# Side-chain swaps in a minibinder against TrkA

The target is the bacterial Trk system potassium uptake protein TrkA.

Target sequence: MRVVFVGASDVTVEAAKLLIEHRHDVVIVETNRERIDELSGVLDCSFLNGDGSRPPILSEANPKSCDVLACLTNNDQANIIASLVGRSLGFPQVVTRIQDPEFEAICRELGLEHTIVPSRTIGRAVADLVGGIEVPELSTAVRGEARFFEFVVGDATAVPVEELGLPEAARVICYYRDKEFRLAEPTTKLAKGDEVVILTHADHLAALKETYGPKAPAPSKPEDTAGGEEPSAK

Starting binder: MSRRLRRLRRRRRLYEELREIVEDPIRDDREEAERRDDRDDDRDREERERDLRIYADIDEELERRFDRQFRFLDRNQ

Predicted complex (target, then binder):
């Protein structure tokens, strides 16, 4: 893919490194020549010196050959205008960095649907850590009442998935064996050492931790379905 | 009450700031056009006109949303 960034911010640099590692083409538009000189020795990508809120500069990035325009400067107003200019020039997808929540609402009104609010992302991560959430929310599609729970299969849980005795609002989604991702089905036979991922309603999370978490007591159900006394390796 | 009014005033100011970004290039080109002669390439003129149209379209959208949201403030204080 080919991605154009507006602003050589720290967020841009981190995103660019990852995209370059995965063989994507990167262009960075930056007003500060000293910053460009710094980064040109570190990043294997192209640079344009100019104001990304100006149509001529973004036109030089060749919008027809780009997949994403990401406006990630430290200035909300510049990001919004660059995003609108980019959309008018035909960039198929535009991402807009916003610090001030009031600008987020303005972005929605202007039809800029892909906003990134770093302070909200960081704040949520800290709140999750403080609240003792072991499985954070993954996306807006998986809402706040949904949680992931992971455990390592031991002797007592080395059974077909359907024999784990999970609550109605909990399902095994996948597992890792030999570090390989595998989708789980009800008939999937779990093996000792498998890392199992469960999607569950938050109300069941405490019970799952107690039954399958580290140092959990022997569960009453696994003996009826599988035998074995130890539900958790940790 | 005072908190809600402060938010509306801040939001109005944010829209004004956005409009300033697009209005300046339109004004600057008009002033340059008064000094510009007929030597310009047809291609260069077309690109300049396209770029100014993009800014003008953005300014019109910002103006419409500004009027819808903030015209009430001017009338009622």
């Amino acid at each position: 893919m080919r991605v154009v960034f507006v602003g050589a911010s720290d967020v841009t640099v981190e995103a660019a490194k990852l995209l370059i590692e995965h063989r994507h083409d990167v262009v960075i538009v930056e007003t500060n020549r000293e910053r460009i000189d710094e980064l040109s020795g570190v990043l294997d990508c192209s640079f344009l010196n100019g104001d990304g809120s100006r149509p001529p500069i973004l036109s030089e990035a060749n919008p027809k050959s780009c997949d994403v325009l990401a406006c990630l400067t430290n200035n909300d107003q510049a990001n919004i205008i660059a995003s609108l200019v980019g959309r008018s020039l035909g960039f198929p997808q535009v991402v807009t960095r916003i610090q001030d929540p009031e600008f987020e609402a303005i972005c929605r009104e202007l039809g800029l649907e892909h906003t990134i609010v770093p302070s909200r992302t960081i704040g949520r991560a800290v709140a999750d850590l403080v609240g003792g959430i072991e499985v954070p929310e993954l996306s807006t599609a998986v809402r706040g009442e949904a949680r992931f729970f992971e455990f390592v299969v031991g002797d007592a849980t080395a059974v077909p998935v359907e024999e784990l005795g999970l609550p109605e609002a909990a399902r095994v989604i996948c597992y890792y064996r030999d570090k390989e991702f595998r989708l789980a089905e009800p008939t999937t036979k779990l093996a000792k050492g498998d890392e199992v991922v469960i999607l569950t309603h938050a109300d069941h999370l405490a019970a799952l931790k107690e039954t399958y978490g580290p140092k959990a007591p022997a569960p009453s159900k696994p003996e009826d379905t599988a035998g074995g006394e130890e539900p958790s390796a940790k | 009450m005072s908190r809600r009014l402060r938010r509306l005033r801040r939001r109005r100011r944010l829209y004004e700031e956005l409009r300033e970004i697009v209005e300046d290039p339109i004004r600057d080109d008009r002033e340059e056009a008064e000094r510009r002669d007929d030597r310009d390439d047809d291609r260069d003129r077309e690109e300049r006109e396209r770029d100014l149209r993009i800014y003008a379209d953005i300014d019109e959208e910002l103006e419409r949303r500004f009027d819808r949201q903030f015209r009430f403030l001017d009338r009622n204080q």

All structures and binding changes here come from a computational model, and none is measured.

## D to R at position 44

Problem: With D swapped to R at position 44, would the starting binder hold the target more firmly?

Solution: No, its predicted hold is about the same. Neither side chain at this second-helix position makes steady contact with TrkA, which probably explains why reversing the charge matters little. The starting design remains the current lead.

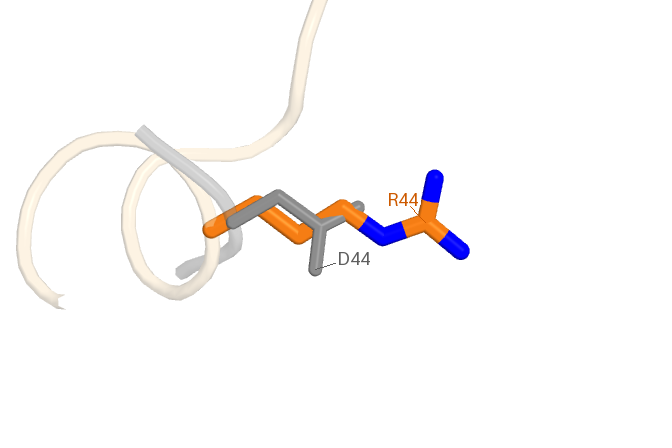
D to R at position 44, with the old side chain gray and the new one orange; target residues, otherwise blue, are too distant to appear. These views use one predicted model apiece and draw its polar contacts as dashes; some don't hold up in repeat predictions, and the text doesn't count them.

## Y to F at position 15

Problem: Is there any binding penalty from Y to F at position 15?

Solution: None is predicted, and no bonus either. Both rings rest against target I106 from the first helix. Phenylalanine lacks the hydroxyl that hydrogen-bonds to target E109, so that bond seems dispensable. The current lead keeps Y15.

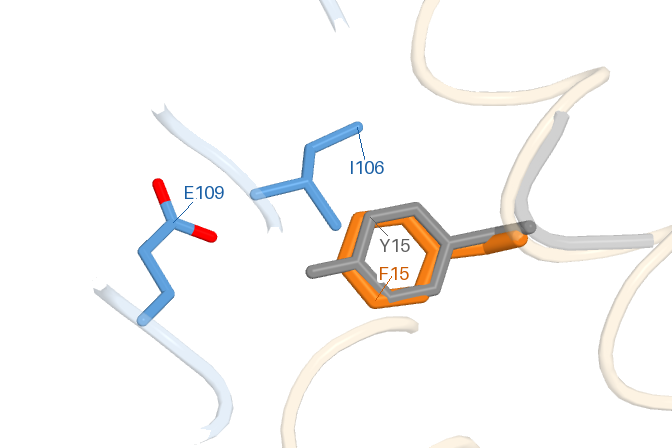
Y to F at position 15, beside target I106 and E109.

## V to F at position 22, I to S at position 54

Problem: How does a mutant with V to F at position 22 and I to S at position 54 fare against the current lead?

Solution: It fares far worse in the model and is dropped. Binder V22 originally touches target I81, while I54 nestles among target P55, V85, S88 and L89. The mutant cannot be placed reliably, so its contacts are unknown. Small, polar serine may leave that largely hydrophobic patch uncovered, or phenylalanine may crowd the interface.

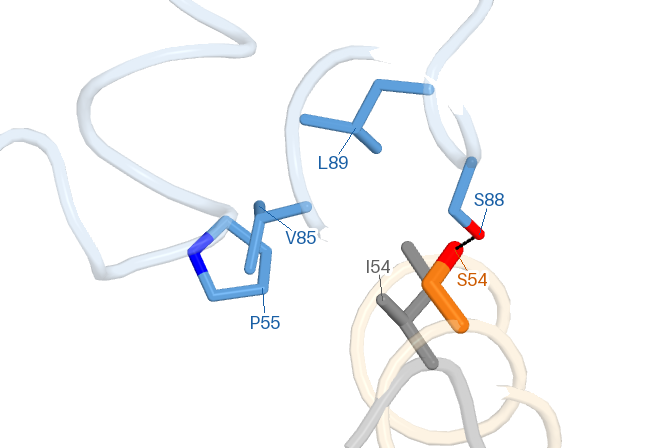
I to S at position 54, with target P55, V85, S88 and L89.

## L to A at position 14

Problem: Does the binder bind better with L to A at position 14?

Solution: No, predicted binding is about the same. Leucine lies against target E102, F103 and I106, whereas alanine reaches only F103. Binder R10 also loses its salt bridge to target D100, while binder R11 settles against target E102, perhaps compensating. L14 stays.

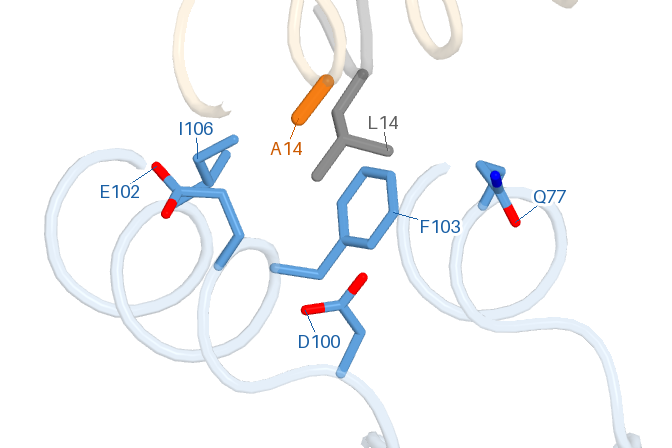
L to A at position 14, near target E102, F103 and I106.

## L to I at position 18, Q to D at position 69

Problem: Would L to I at position 18 and Q to D at position 69 give a firmer hold?

Solution: No, the computed hold is weaker, and neither swap is kept. Isoleucine preserves leucine's contacts with target Q77, I80, I81 and F103. Aspartate replaces a hydrogen bond to target E109 with a nearby negative charge. Repulsion may outweigh the salt bridges gained elsewhere, though isoleucine's different shape could also contribute.

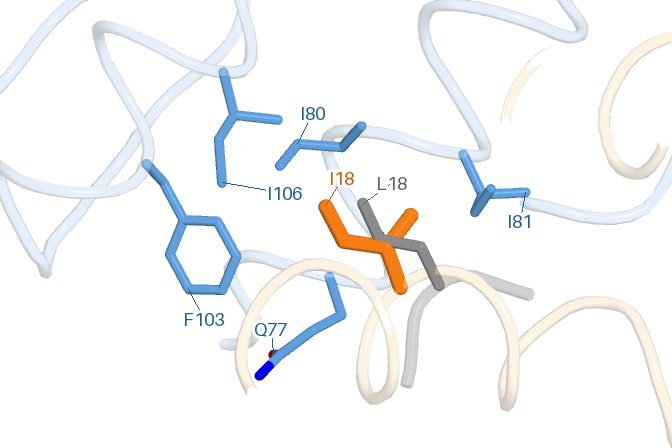
L to I at position 18, among target Q77, I80, I81 and F103.

## R to Y at position 10

Problem: Does R to Y at position 10 carry a binding penalty?

Solution: No, it brings a predicted bonus. Arginine in the first helix forms a salt bridge with target D100. Tyrosine instead hydrogen-bonds to it and lies against both D100 and neighboring E102. The ring's broader contact plausibly suits this acidic edge better than charge pairing alone. This mutant becomes the current lead.

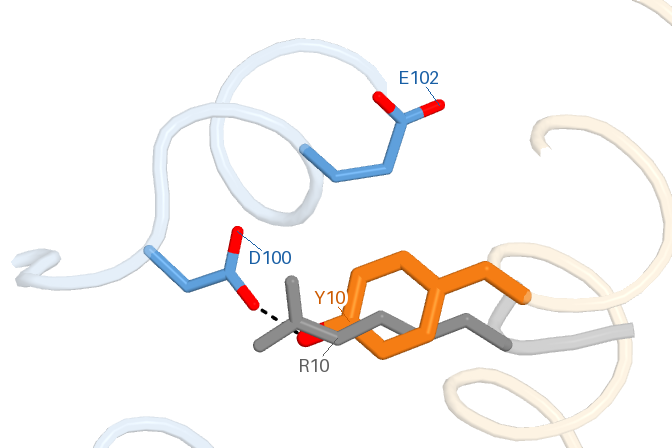
R to Y at position 10, beside target D100 and E102.

## R to D at position 13, Q to I at position 69

Problem: How does combining R to D at position 13 with Q to I at position 69 compare with the current lead?

Solution: It fares better in the model, and both swaps carry forward. Position 13 has no lasting target contact before or after. Isoleucine gives up glutamine's hydrogen bond to target E109 and finds no steady partner, but binder Y15 now reaches target L110. That hydrophobic contact may help, although neither swap can be credited alone.

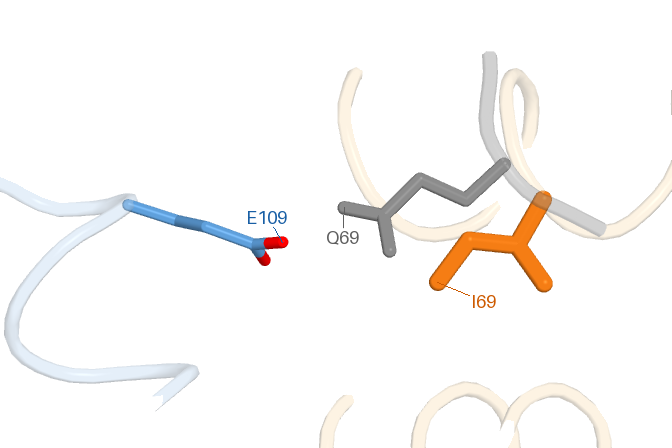
Q to I at position 69, near target E109.

## R to E at position 4

Problem: Is binding better with R to E at position 4?

Solution: No, it is predicted to be about the same. This early part of the first helix does not engage TrkA with either charge, so R4 stays.

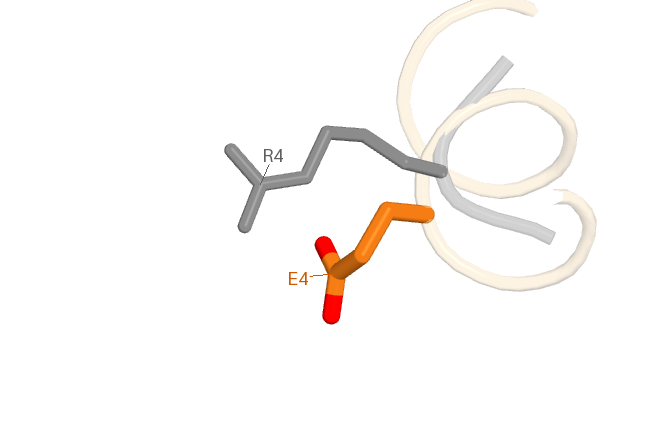
R to E at position 4, with no target residue close enough to show.

## E to L at position 17, I to V at position 21

Problem: Would the binder grip more firmly with E to L at position 17 and I to V at position 21?

Solution: No, its modelled grip is far weaker. Position 17 trades a hydrogen bond to target Q77 for contact with target F103 and I106. The shorter valine still touches target Q77 but exchanges I81 for F103. These new partners suggest that the first helix shifts to a less favorable position. Both swaps are discarded.

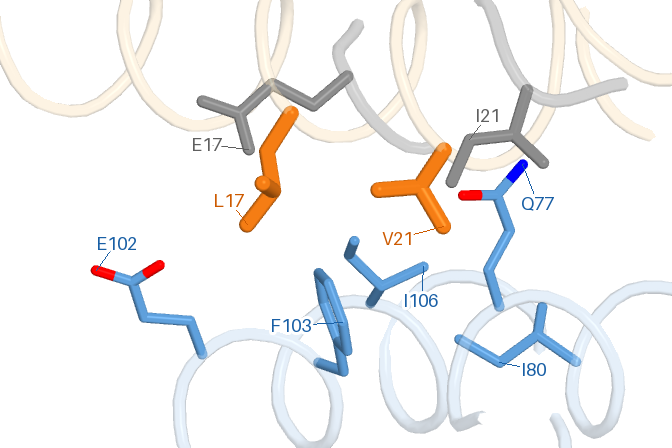
E to L at position 17 and I to V at position 21, with the old binder overlaid on the new pose near target Q77, F103 and I106.

## R to Y at position 11, E to T at position 61

Problem: Any binding penalty from R to Y at position 11 with E to T at position 61?

Solution: Yes, a large predicted one, so the current lead stands. Binder R11 forms salt bridges with target E102 and E109. Tyrosine retains contact with target I106 and hydrogen-bonds to E102, but cannot pair charges. Threonine only grazes target L110, which glutamate rests against, and binder Y15 loses target I106. Any of these losses could matter.

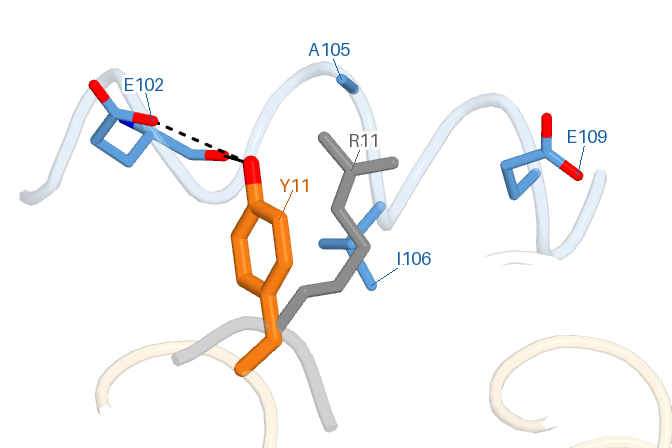
R to Y at position 11, facing target E102, I106 and E109.

## R to T at position 65

Problem: How does the mutant with R to T at position 65 fare?

Solution: It fares worse in the prediction. Arginine in the second helix lies along target E109 and hydrogen-bonds to its backbone. Threonine touches target E109 and L110 but lacks that bond, while binder R11 and Y15 lose packing against target E102 and L110, respectively. Arginine's reach appears useful, and it stays.

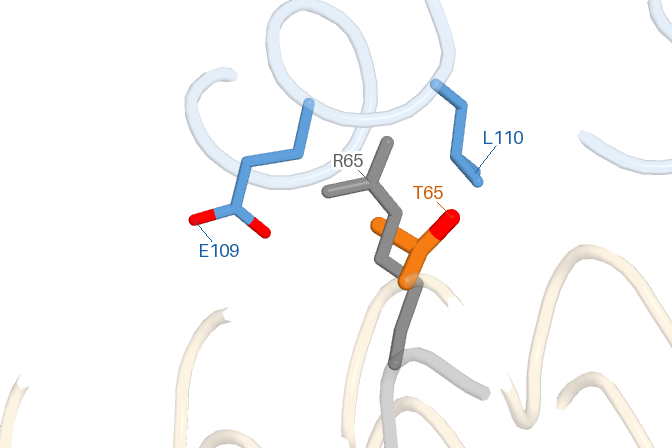
R to T at position 65, beside target E109 and L110.

## D to R at position 38

Problem: Does D to R at position 38 improve binding?

Solution: No, predicted binding is far worse, and the swap is dropped. Neither residue in this binder loop steadily touches TrkA. Elsewhere, binder R7 loses contact with target E102, and binder R50 loses its hydrogen bond to target S59. The contacts do not explain how the loop causes this.

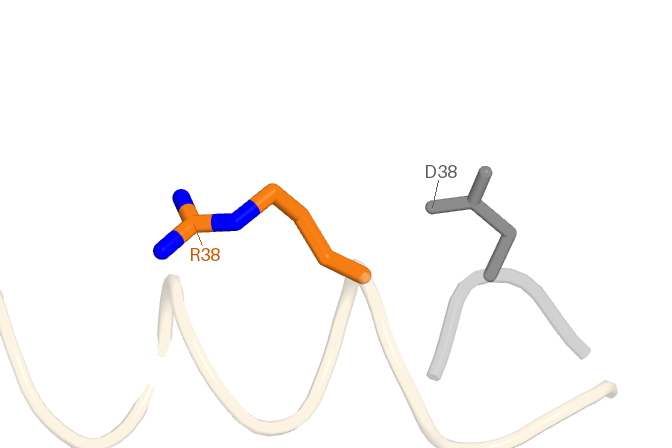
D to R at position 38, with the old binder overlaid on the new pose and no target residue nearby.

## R to Q at position 11, I to L at position 58

Problem: Would R to Q at position 11 and I to L at position 58 tighten the hold?

Solution: No, the expected hold is far weaker, and neither is kept. Neutral glutamine hydrogen-bonds to target E102 but loses arginine's salt bridges and its contact with target I106. Leucine keeps target L84 but loses V85. Removing the charge at position 11 is again a suspect, though never tested alone.

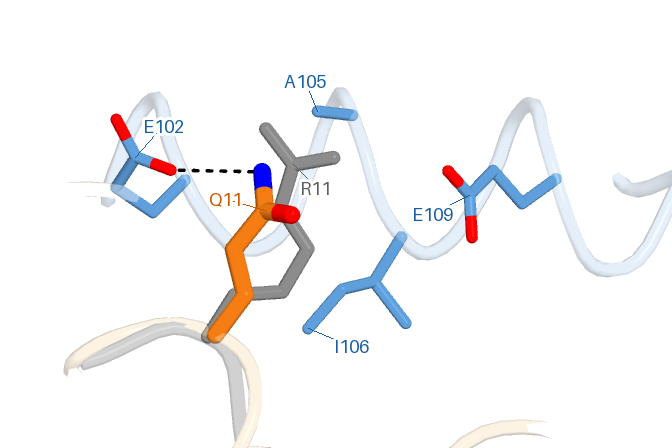
R to Q at position 11, facing target E102, I106 and E109.

## E to Q at position 17, P to F at position 25

Problem: Is there a binding cost to E to Q at position 17 with P to F at position 25?

Solution: None; the model predicts a gain, making this the current lead. Glutamine preserves the hydrogen bond to target Q77. Where proline only brushes target R54, phenylalanine lies against target S53 and R54. Binder D28 and D29 gain salt bridges to that arginine, although binder I21 loses target I81. Fuller engagement of this target loop is a plausible cause, but the swaps' effects cannot be separated.

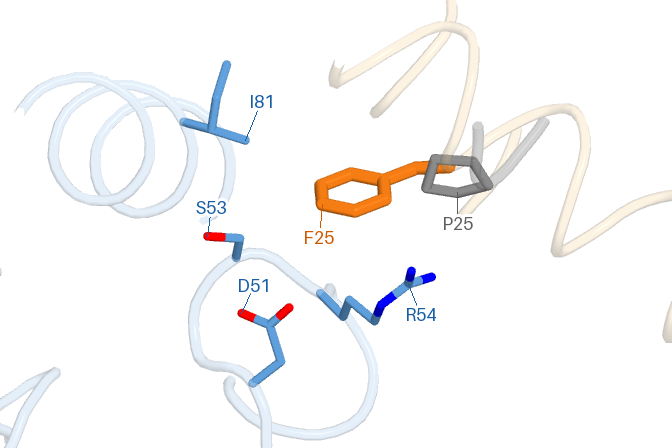
P to F at position 25, near target S53 and R54.

## I to T at position 54, L to A at position 62

Problem: How does the binder fare with I to T at position 54 and L to A at position 62?

Solution: It fares far worse in the model, and both swaps are dropped. In the current lead, I54 covers the patch around target P55 and V85, and binder L62 meets target L110. No reliable binding arrangement emerges for the mutant. Shrinking both side chains probably strips hydrophobic support from the second helix.

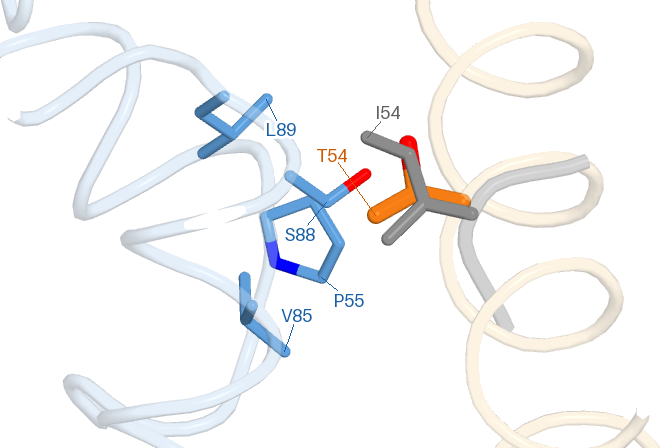
I to T at position 54, with target P55, V85, S88 and L89.

## The final design and what TrkA wants

The best design, predicted to bind far better than the start, carries R to Y at position 10, R to D at 13, E to Q at 17, P to F at 25 and Q to I at 69.

Final binder: MSRRLRRLRYRRDLYEQLREIVEDFIRDDREEAERRDDRDDDRDREERERDLRIYADIDEELERRFDRIFRFLDRNQ

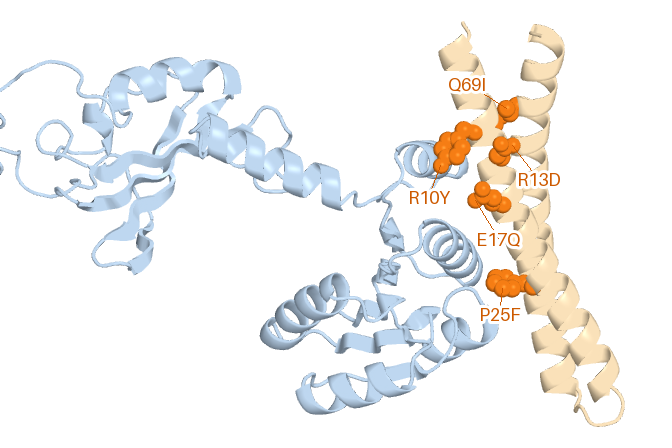
The final complex, with the target pale blue, the binder pale orange and the changed side chains as orange spheres.

The predictions favor a hydrophobic center, with binder L18, I54, I58 and L62 covering the target's helices. Around it, they favor tyrosine at binder position 10 beside target D100, and long, positive side chains at 11 and 65 along the acidic stretch from target E102 to E109. They also favor a hydrogen-bonding residue at 17 for target Q77, together with an aromatic ring at 25 and acidic residues at 28 and 29 around target R54.

Binder positions 4 and 44, the bulk of L14 and the hydroxyl of Y15 appear more forgiving. The predictions disfavor threonine at 65 and arginine at 38. With less certainty, because the swaps come in pairs, they argue against small polar residues at 54, neutral residues at 11 and a negative charge at 69 beside target E109.